Mutation trials on an antibody Fv against a Bradyrhizobium DUF892 family protein

Target, a DUF892 family protein from Bradyrhizobium (possibly a single domain of it): MSRSVELIVEGYVRLNDRDALEGILTHRQDLLRQLVAVTGVDPKQAIAQVSEEITIIEAGLATLVPE

Starting Fv, with the heavy (H:) and light (L:) chains each numbered sequentially: VH: EVQLLESGPELVRLGASVKVSCKASGYTFTSYPIYWVKQSHGKSLEWIGYISPGDGGTSYNQKFKGKATLTVDKSSSTAFMHLNSLTSEDSAVYYCARQARLGPSLIPLAYWGQGTSVTVSS VL: DIVMTQAAPSVPVTPGESVSISCRSSKSLLIPNGSNYLYWFLQRPGQSPQLLIYRASNRASGVPDRFSGSGSGTAFTLRISKVEAEDVGVYYCMQDLYYPFTFGGGTKLDVK

In silico complex, binder last:
Amino acid sequence: MSRSVELIVEGYVRLNDRDALEGILTHRQDLLRQLVAVTGVDPKQAIAQVSEEITIIEAGLATLVPE
Amino acid sequence: EVQLLESGPELVRLGASVKVSCKASGYTFTSYPIYWVKQSHGKSLEWIGYISPGDGGTSYNQKFKGKATLTVDKSSSTAFMHLNSLTSEDSAVYYCARQARLGPSLIPLAYWGQGTSVTVSS
Amino acid sequence: DIVMTQAAPSVPVTPGESVSISCRSSKSLLIPNGSNYLYWFLQRPGQSPQLLIYRASNRASGVPDRFSGSGSGTAFTLRISKVEAEDVGVYYCMQDLYYPFTFGGGTKLDVK
């Protein structure tokens, strides 16, 4: 899963598509907020994976030319 | 520069409705969610919810479901909050705020409007 | 809902002195990548809130370096060194890890 996100981010970085990267980041932050709210079952692995994906997307955004 | 300009003060009667506007400028309106926050007189802040102007998707604090409705008009770059069935407890200042990128992070509530005072009278 | 607690409702301070403002959350705001989803705002008299610190320790654009944030998990501190008269206002902490986003009750800085 992290490899797929790396490839998607790499593609949008090459396209200089800041809006697409921010869209994916917004989605992943919302998913994180949904996962931390889960009761009864501890989704620790899913939270860790989404947290790593957020790091990858943020690293990609950091490489774009500032506006 | 990023600006959020809210509509002017409202004096409204118990049981009526009010619609507060938040006109955005200085950025691509559809790129960032607009958040709404309530501040009752001299008290702490309460998050109402947000709207994503691109697809119109919303998320609400459960406390405000049924009270507040969030909409957008893309053509005028304006977000709206509709409050229904007003009571004295709805008297407050209402802010709109925008998500922003700060460093590598997306941060809600980074830019704020000036606030709209709503006063509910009997 | 996550409760954000600022135990001190006000703090008197003399210009030039340093002050610390505390915030506690009822659940950890730390995620596995090391980020804390905690923010500090200043609301000066008659103004909208202004973001000071994001993700616990990062200053927002234009915020003087006399403002610093620290802490992790459930306990956080905003430190203001060499307080100036313009720092008067109410300081709020906020979390955005859990829906609904919640604010602390505020700490008024009374600059004398």

All structures and binding outcomes here were predicted by computation, and none was measured.

Trial 1. L:Asp96Tyr scored far below the starting design. In the starting model, this CDR-L3 aspartate held target Arg33 in two ways, through a salt bridge and a backbone hydrogen bond. With tyrosine there, the complex could not be modelled with confidence, so there were no new contacts to read. A bulky, neutral ring cannot supply the charge that complements an arginine, and either the lost charge or the added size may have been responsible. The starting sequence remained the working design.

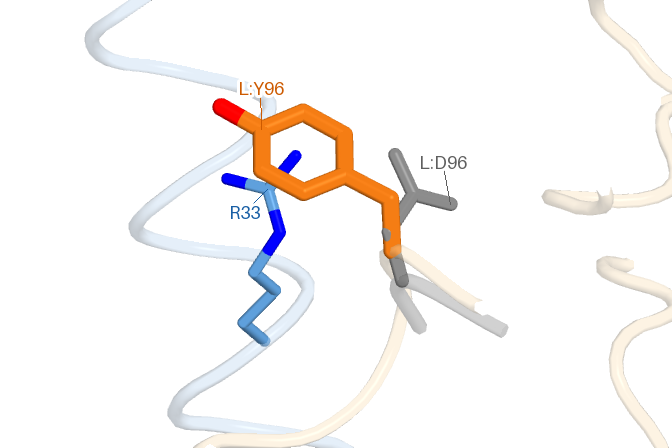
L:Asp96Tyr beside target Arg33, with the old side chain in gray, the new one in orange and the target's residues in blue. The close-ups each come from a single predicted structure, whose polar contacts are dashed; the text follows the consensus of the predictions, so the two can differ.

Trial 2. H:Tyr50Arg and L:Ser35Tyr, made together, scored above the working design. In CDR-L1, L:Ser35 had made no consistent contact with the target, whereas the longer tyrosine reached target Glu58, lying against it and forming a hydrogen bond. Tyrosine suits such a spot because its ring can cover the hydrocarbon part of a glutamate while its hydroxyl meets the carboxylate. In CDR-H2, position 50 only grazed target Asp30, whether as tyrosine or as arginine.

Elsewhere, L:Ile31 gained contact with target Ser51, while H:Tyr32, H:Arg101 and H:Leu106 lost their packing against target Glu22, Leu61 and Thr26, respectively. The new tyrosine offered the more visible explanation, but the paired change did not separate the two contributions. Both mutations were carried forward.

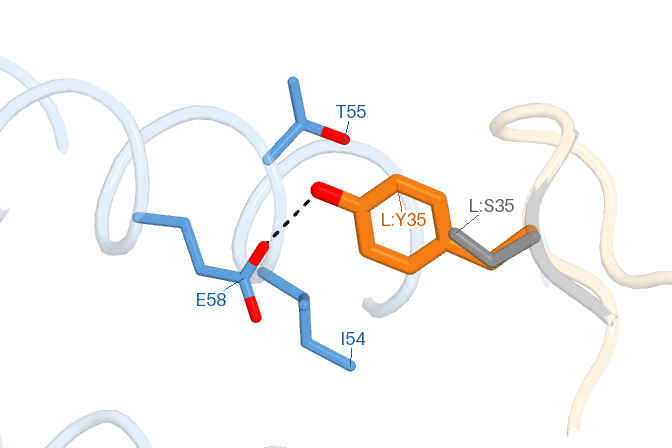
L:Ser35Tyr with target Ile54, Thr55 and Glu58.

Trial 3. With L:Arg55Met, the variant scored far below the working design. The CDR-L2 arginine had linked two target helices, making a hydrogen bond to Gln29 and a salt bridge to Glu58. Methionine, long but uncharged and unable to donate a side-chain hydrogen bond, kept no lasting hold on the target. H:Pro104 also came away from target Ala62, and L:Ile31 from target Ser51. A new salt bridge from H:Arg50 to target Asp30 and renewed contact between H:Tyr32 and target Glu22 did not compensate. The position appeared to need arginine's polar, charged tip, and the mutation was dropped.

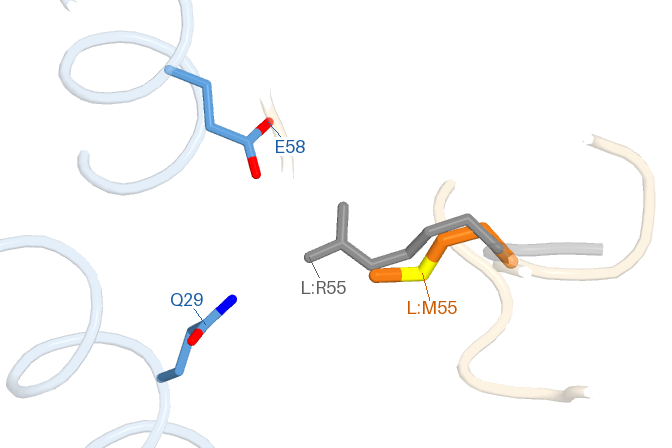
L:Arg55Met with target Gln29 and Glu58.

Trial 4. L:Tyr35Lys scored below the working design. Lysine replaced the tyrosine's hydrogen bond and packing at target Glu58 with a salt bridge. H:Ser105 lost its own hydrogen bond to that glutamate, and L:Ile31 lost contact with target Ser51, although H:Arg50 paired with target Asp30 and H:Leu106 regained target Thr26. Target Glu58 already had a positive partner in L:Arg55, so a second one may have been worth less than the ring it displaced. L:Tyr35 was retained.

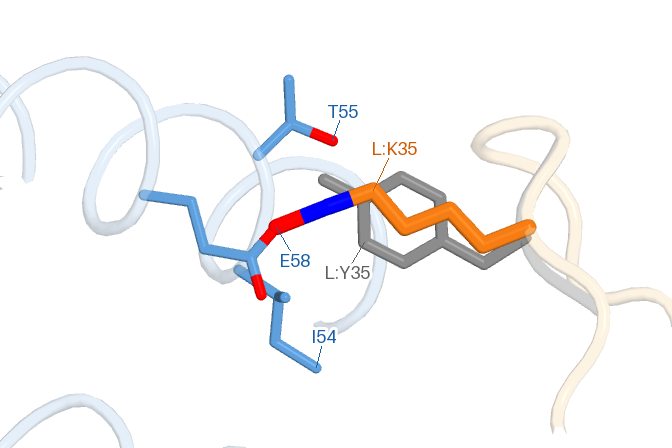
L:Tyr35Lys with target Ile54, Thr55 and Glu58.

Trial 5. The charge reversal L:Asp96Lys scored far below the working design. Where aspartate had formed a salt bridge and a backbone hydrogen bond with target Arg33, lysine gave no dependable model of the complex. Placing a positive charge beside that arginine would be expected to turn attraction into repulsion. Since neutral tyrosine had also fared poorly, the simplest shared explanation was the loss of the carboxylate. The aspartate stayed.

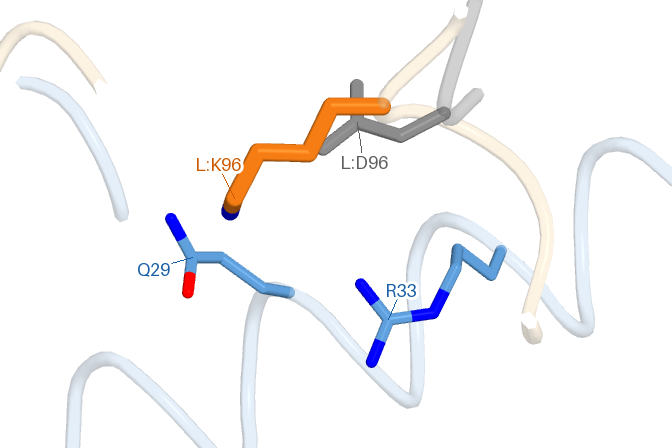
L:Asp96Lys with target Gln29 and Arg33.

Trial 6. The pair L:Pro32His and L:Tyr35His also scored far below the working design. L:Pro32 had rested against target Ile47, Ala48 and Ser51, and L:Tyr35 had supplied packing and a hydrogen bond at target Glu58. The double mutant's placement on the target was too uncertain to interpret. Histidine is larger and more polar than proline and does not restrain a loop in the same way; it also has less reach than tyrosine. Either change could have disturbed CDR-L1, and neither was kept.

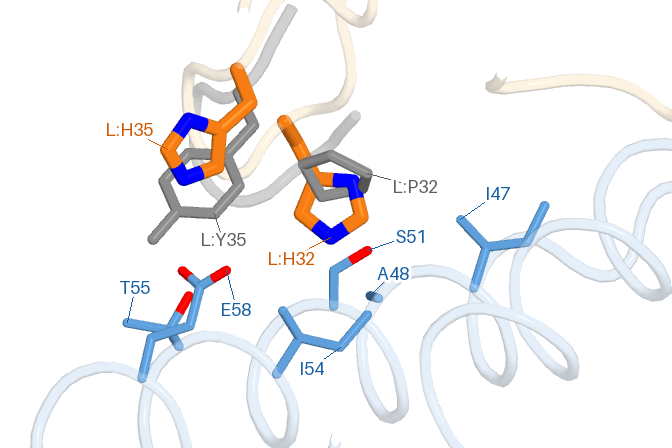
L:Pro32His and L:Tyr35His with target Ile47, Ala48, Ser51, Ile54, Thr55 and Glu58.

Trial 7. Combining H:Arg50Gly with L:Arg55Lys gave a variant that scored far below the working design. Glycine gave up the marginal contact that H:Arg50 had made with target Asp30. L:Lys55 kept the positive charge but only brushed target Gln29, with neither the earlier hydrogen bond to it nor the salt bridge to target Glu58. Lysine is shorter than arginine and lacks its broad guanidinium group, which can serve several partners at once. Together with the methionine result, this suggested that position 55 needed arginine's shape as well as its charge, though the glycine may have shared in the loss. Both arginines were retained.

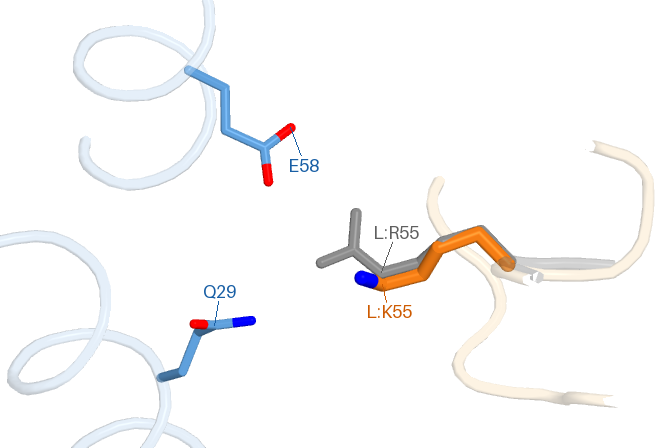
L:Arg55Lys with target Gln29 and Glu58.

Trial 8. L:Tyr35Arg scored below the working design. Like lysine, arginine formed a salt bridge with target Glu58 in place of the tyrosine's packing and hydrogen bond. L:Ile31 again lost target Ser51, while H:Tyr32 regained target Glu22. Two single mutations now pointed the same way: an opposite charge was not the best partner for this glutamate at position 35. The ring probably provided a closer fit and may have helped seat the rest of CDR-L1. The working design was unchanged.

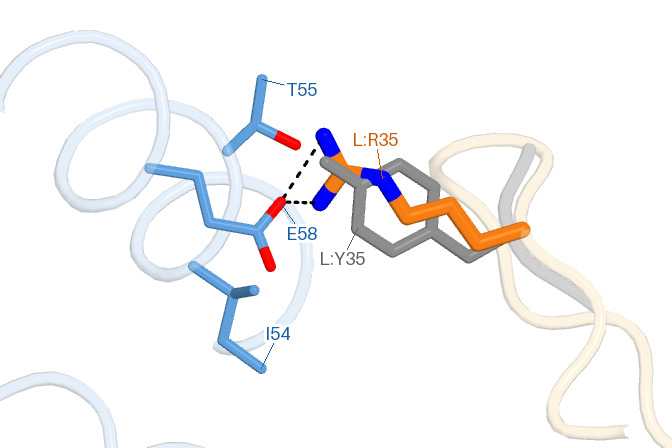
L:Tyr35Arg with target Ile54, Thr55 and Glu58.

Trial 9. On its own, H:Pro33Arg scored above the working design. The CDR-H1 proline had not engaged the target in any consistent way, but arginine reached target Asp30 and formed a salt bridge. This came with a close approach to the like charge of target Arg33, and two hydrogen bonds disappeared, from L:Arg55 to target Gln29 and from L:Tyr99 to target Asp30. The new ion pair apparently outweighed these costs. Unlike the arginine tried at L:35, this one served an acidic residue that had no salt bridge in the working design, and it displaced no existing contact of its own position. H:Arg33 was carried forward.

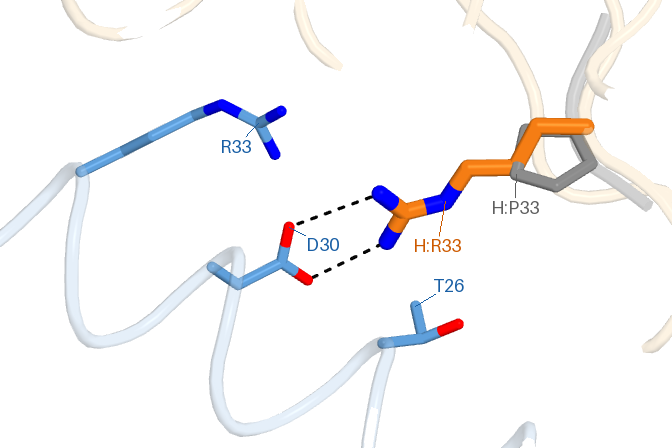
H:Pro33Arg with target Thr26, Asp30 and Arg33.

Trial 10. L:Tyr37Leu together with L:Asp96Trp scored far below the working design. L:Tyr37, in CDR-L1, had lain against target Leu32, and L:Asp96 had held target Arg33. No trustworthy arrangement of the complex emerged for the variant. Tryptophan removed the carboxylate, as tyrosine and lysine had, which could have been enough to account for the result. The effect of leucine at position 37 therefore remained unknown, and both mutations were discarded.

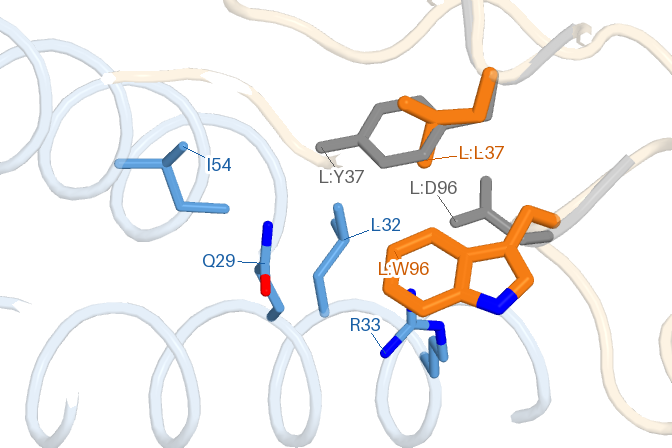
L:Asp96Trp and L:Tyr37Leu, laid onto the earlier design's pose, with target Gln29, Leu32, Arg33 and Ile54.

Trial 11. A variant carrying L:Tyr37Glu and L:Asp96Glu scored far below the working design. L:Glu96 preserved both the salt bridge and the backbone hydrogen bond to target Arg33. L:Glu37, however, lost the tyrosine's contact with target Leu32, and a carboxylate is a poor neighbor for a leucine. The contacts made position 37 the likelier cause, although the extra length of glutamate at position 96 could also have imposed a strain. L:Tyr37 and L:Asp96 stayed in place.

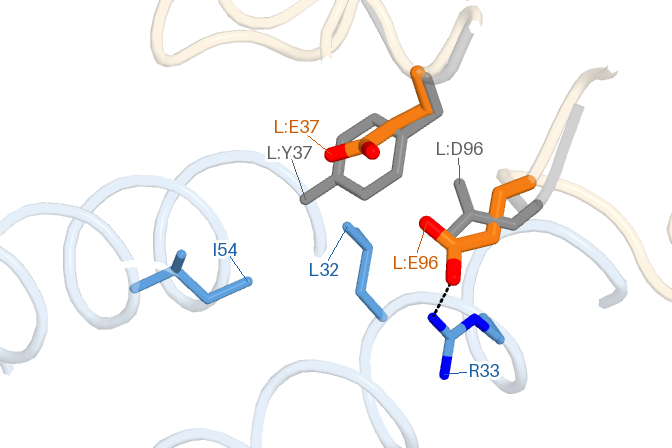
L:Asp96Glu and L:Tyr37Glu with target Leu32, Arg33 and Ile54.

Trial 12. When H:Arg33Leu and H:Arg50Asn were introduced together, the variant scored far below the working design. Both arginines had been near target Asp30, H:Arg33 in a salt bridge and H:Arg50 only at the edge of contact. Without them, the prediction did not settle on a reliable complex. Removing both positive charges near this aspartate was a plausible cause, and it evidently outweighed any relief of repulsion from target Arg33. The loss could not be assigned to either mutation alone, and neither was adopted.

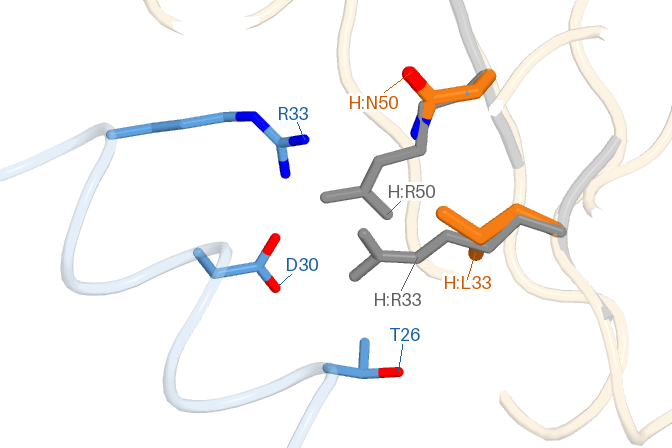
H:Arg33Leu and H:Arg50Asn, laid onto the earlier design's pose, with target Thr26, Asp30 and Arg33.

Trial 13. H:Arg50Gly paired with L:Tyr35Ile scored far below the working design. Glycine again lost the faint contact with target Asp30. Isoleucine, shorter than tyrosine and without a hydroxyl, hardly reached target Glu58, and the hydrogen bond from H:Ser105 to that residue vanished too. H:Tyr32 and H:Arg101 gained packing against target Glu22, and L:Tyr99 recovered its hydrogen bond to target Asp30, but these did not make up the difference. The weakened hold on target Glu58 fitted the earlier results at L:35. Still, every variant that removed H:Arg50 had fared poorly, always alongside another mutation, so that residue may have mattered more than its sparse contacts suggested. The working design was kept.

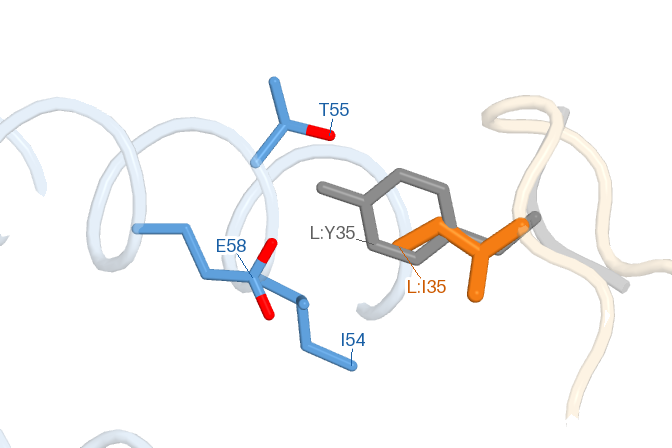
L:Tyr35Ile with target Ile54, Thr55 and Glu58.

Trial 14. The combination of H:Asp55Asn and L:Phe101Ile scored above the working design. Position 55 in CDR-H2 stayed clear of the target with either residue, and the smaller isoleucine in CDR-L3 gave up the phenylalanine's contact with target Arg33. The gains lay elsewhere: H:Arg101 formed a salt bridge with target Glu67, H:Pro104 met target Leu61, and L:Tyr35 extended its packing to target Ile54. H:Leu106 lost a backbone hydrogen bond to target Gln29.

The mutated residues' own contacts did not explain the improvement. Removing a negative charge may have suited the acidic target surface, or the smaller side chain may have let the loops settle differently, but neither idea was tested separately. Both mutations entered the working design.

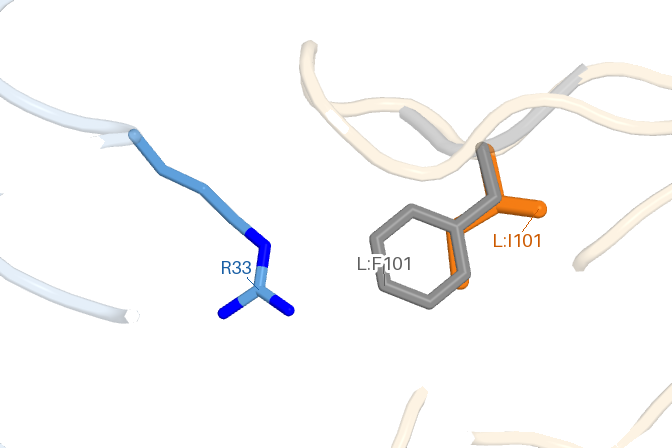
L:Phe101Ile beside target Arg33.

Trial 15. L:Ile31Val scored about level with the working design. Valine, one carbon smaller, kept the isoleucine's contacts with target Leu32 and Ser51. Nearby, L:Pro32 lost contact with target Ser51 and L:Tyr35 with target Ile54, without an evident net cost. Either branched hydrophobic side chain seemed adequate here, and with nothing gained, isoleucine was retained.

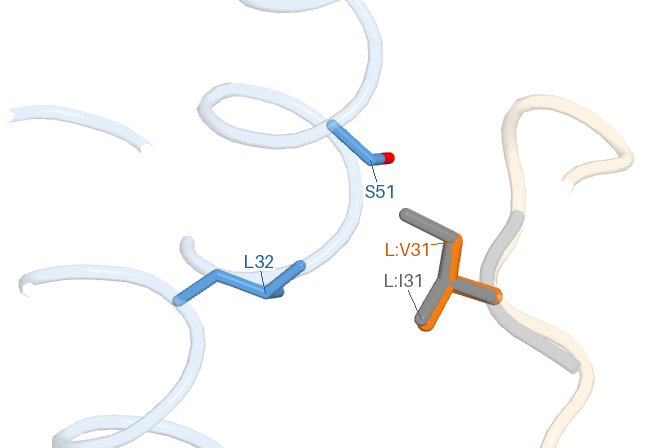
L:Ile31Val with target Leu32 and Ser51.

The best design overall was the one from trial 14, carrying H:Pro33Arg, H:Tyr50Arg, H:Asp55Asn, L:Ser35Tyr and L:Phe101Ile. It scored far above the starting design, and its interface was predicted with confidence.

Final design: VH: EVQLLESGPELVRLGASVKVSCKASGYTFTSYRIYWVKQSHGKSLEWIGRISPGNGGTSYNQKFKGKATLTVDKSSSTAFMHLNSLTSEDSAVYYCARQARLGPSLIPLAYWGQGTSVTVSS VL: DIVMTQAAPSVPVTPGESVSISCRSSKSLLIPNGYNYLYWFLQRPGQSPQLLIYRASNRASGVPDRFSGSGSGTAFTLRISKVEAEDVGVYYCMQDLYYPITFGGGTKLDVK

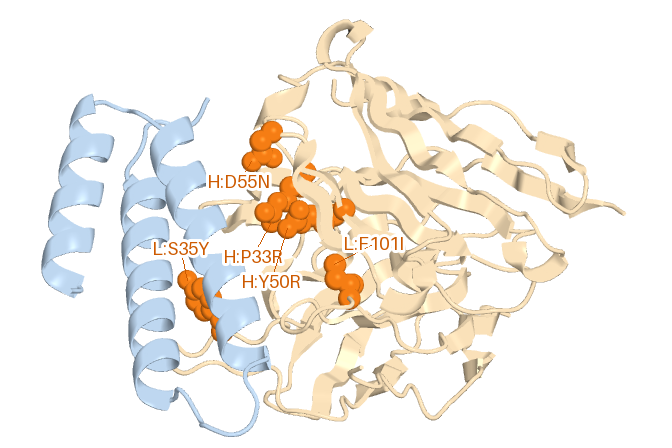
The whole final complex, with the target in pale blue, the binder in pale orange and the side chains that differ from the start as orange spheres.

On this largely helical site, the predictions favored specific partners for three charged target residues. Target Arg33 called for an acid at L:96, with aspartate the supported choice and glutamate able to make the same contacts in a variant that scored poorly. Target Glu58 was best served by arginine at L:55 and tyrosine at L:35, accompanied by a hydrogen bond from H:Ser105. Target Asp30 favored arginine at H:33, and H:Arg50 appeared worth keeping nearby, although its role was never isolated.

Around these, the favored models placed nonpolar side chains against the helices: L:Tyr37, L:Leu97 and isoleucine or valine at L:31 on target Leu32, and L:Pro32 on target Ile47, Ala48 and Ser51. In CDR-H3, H:Pro104 covered target Glu58, Leu61 and Ala62, H:Leu106 met target Glu22 and Leu25, and H:Arg101 paired with target Glu22 and Glu67, though none of these three was varied. Asparagine at H:55 and isoleucine at L:101 were favored as a pair.

The predictions argued against aromatic or positive residues at L:96, methionine at L:55, and lysine or arginine at L:35. Evidence from paired mutations also cautioned against lysine at L:55, an acid at L:37, histidines at L:32 and L:35, isoleucine at L:35, and removing the arginines near target Asp30. An added salt bridge was favored where it engaged an unpaired target charge, and disfavored where it replaced a ring that already provided both packing and a hydrogen bond.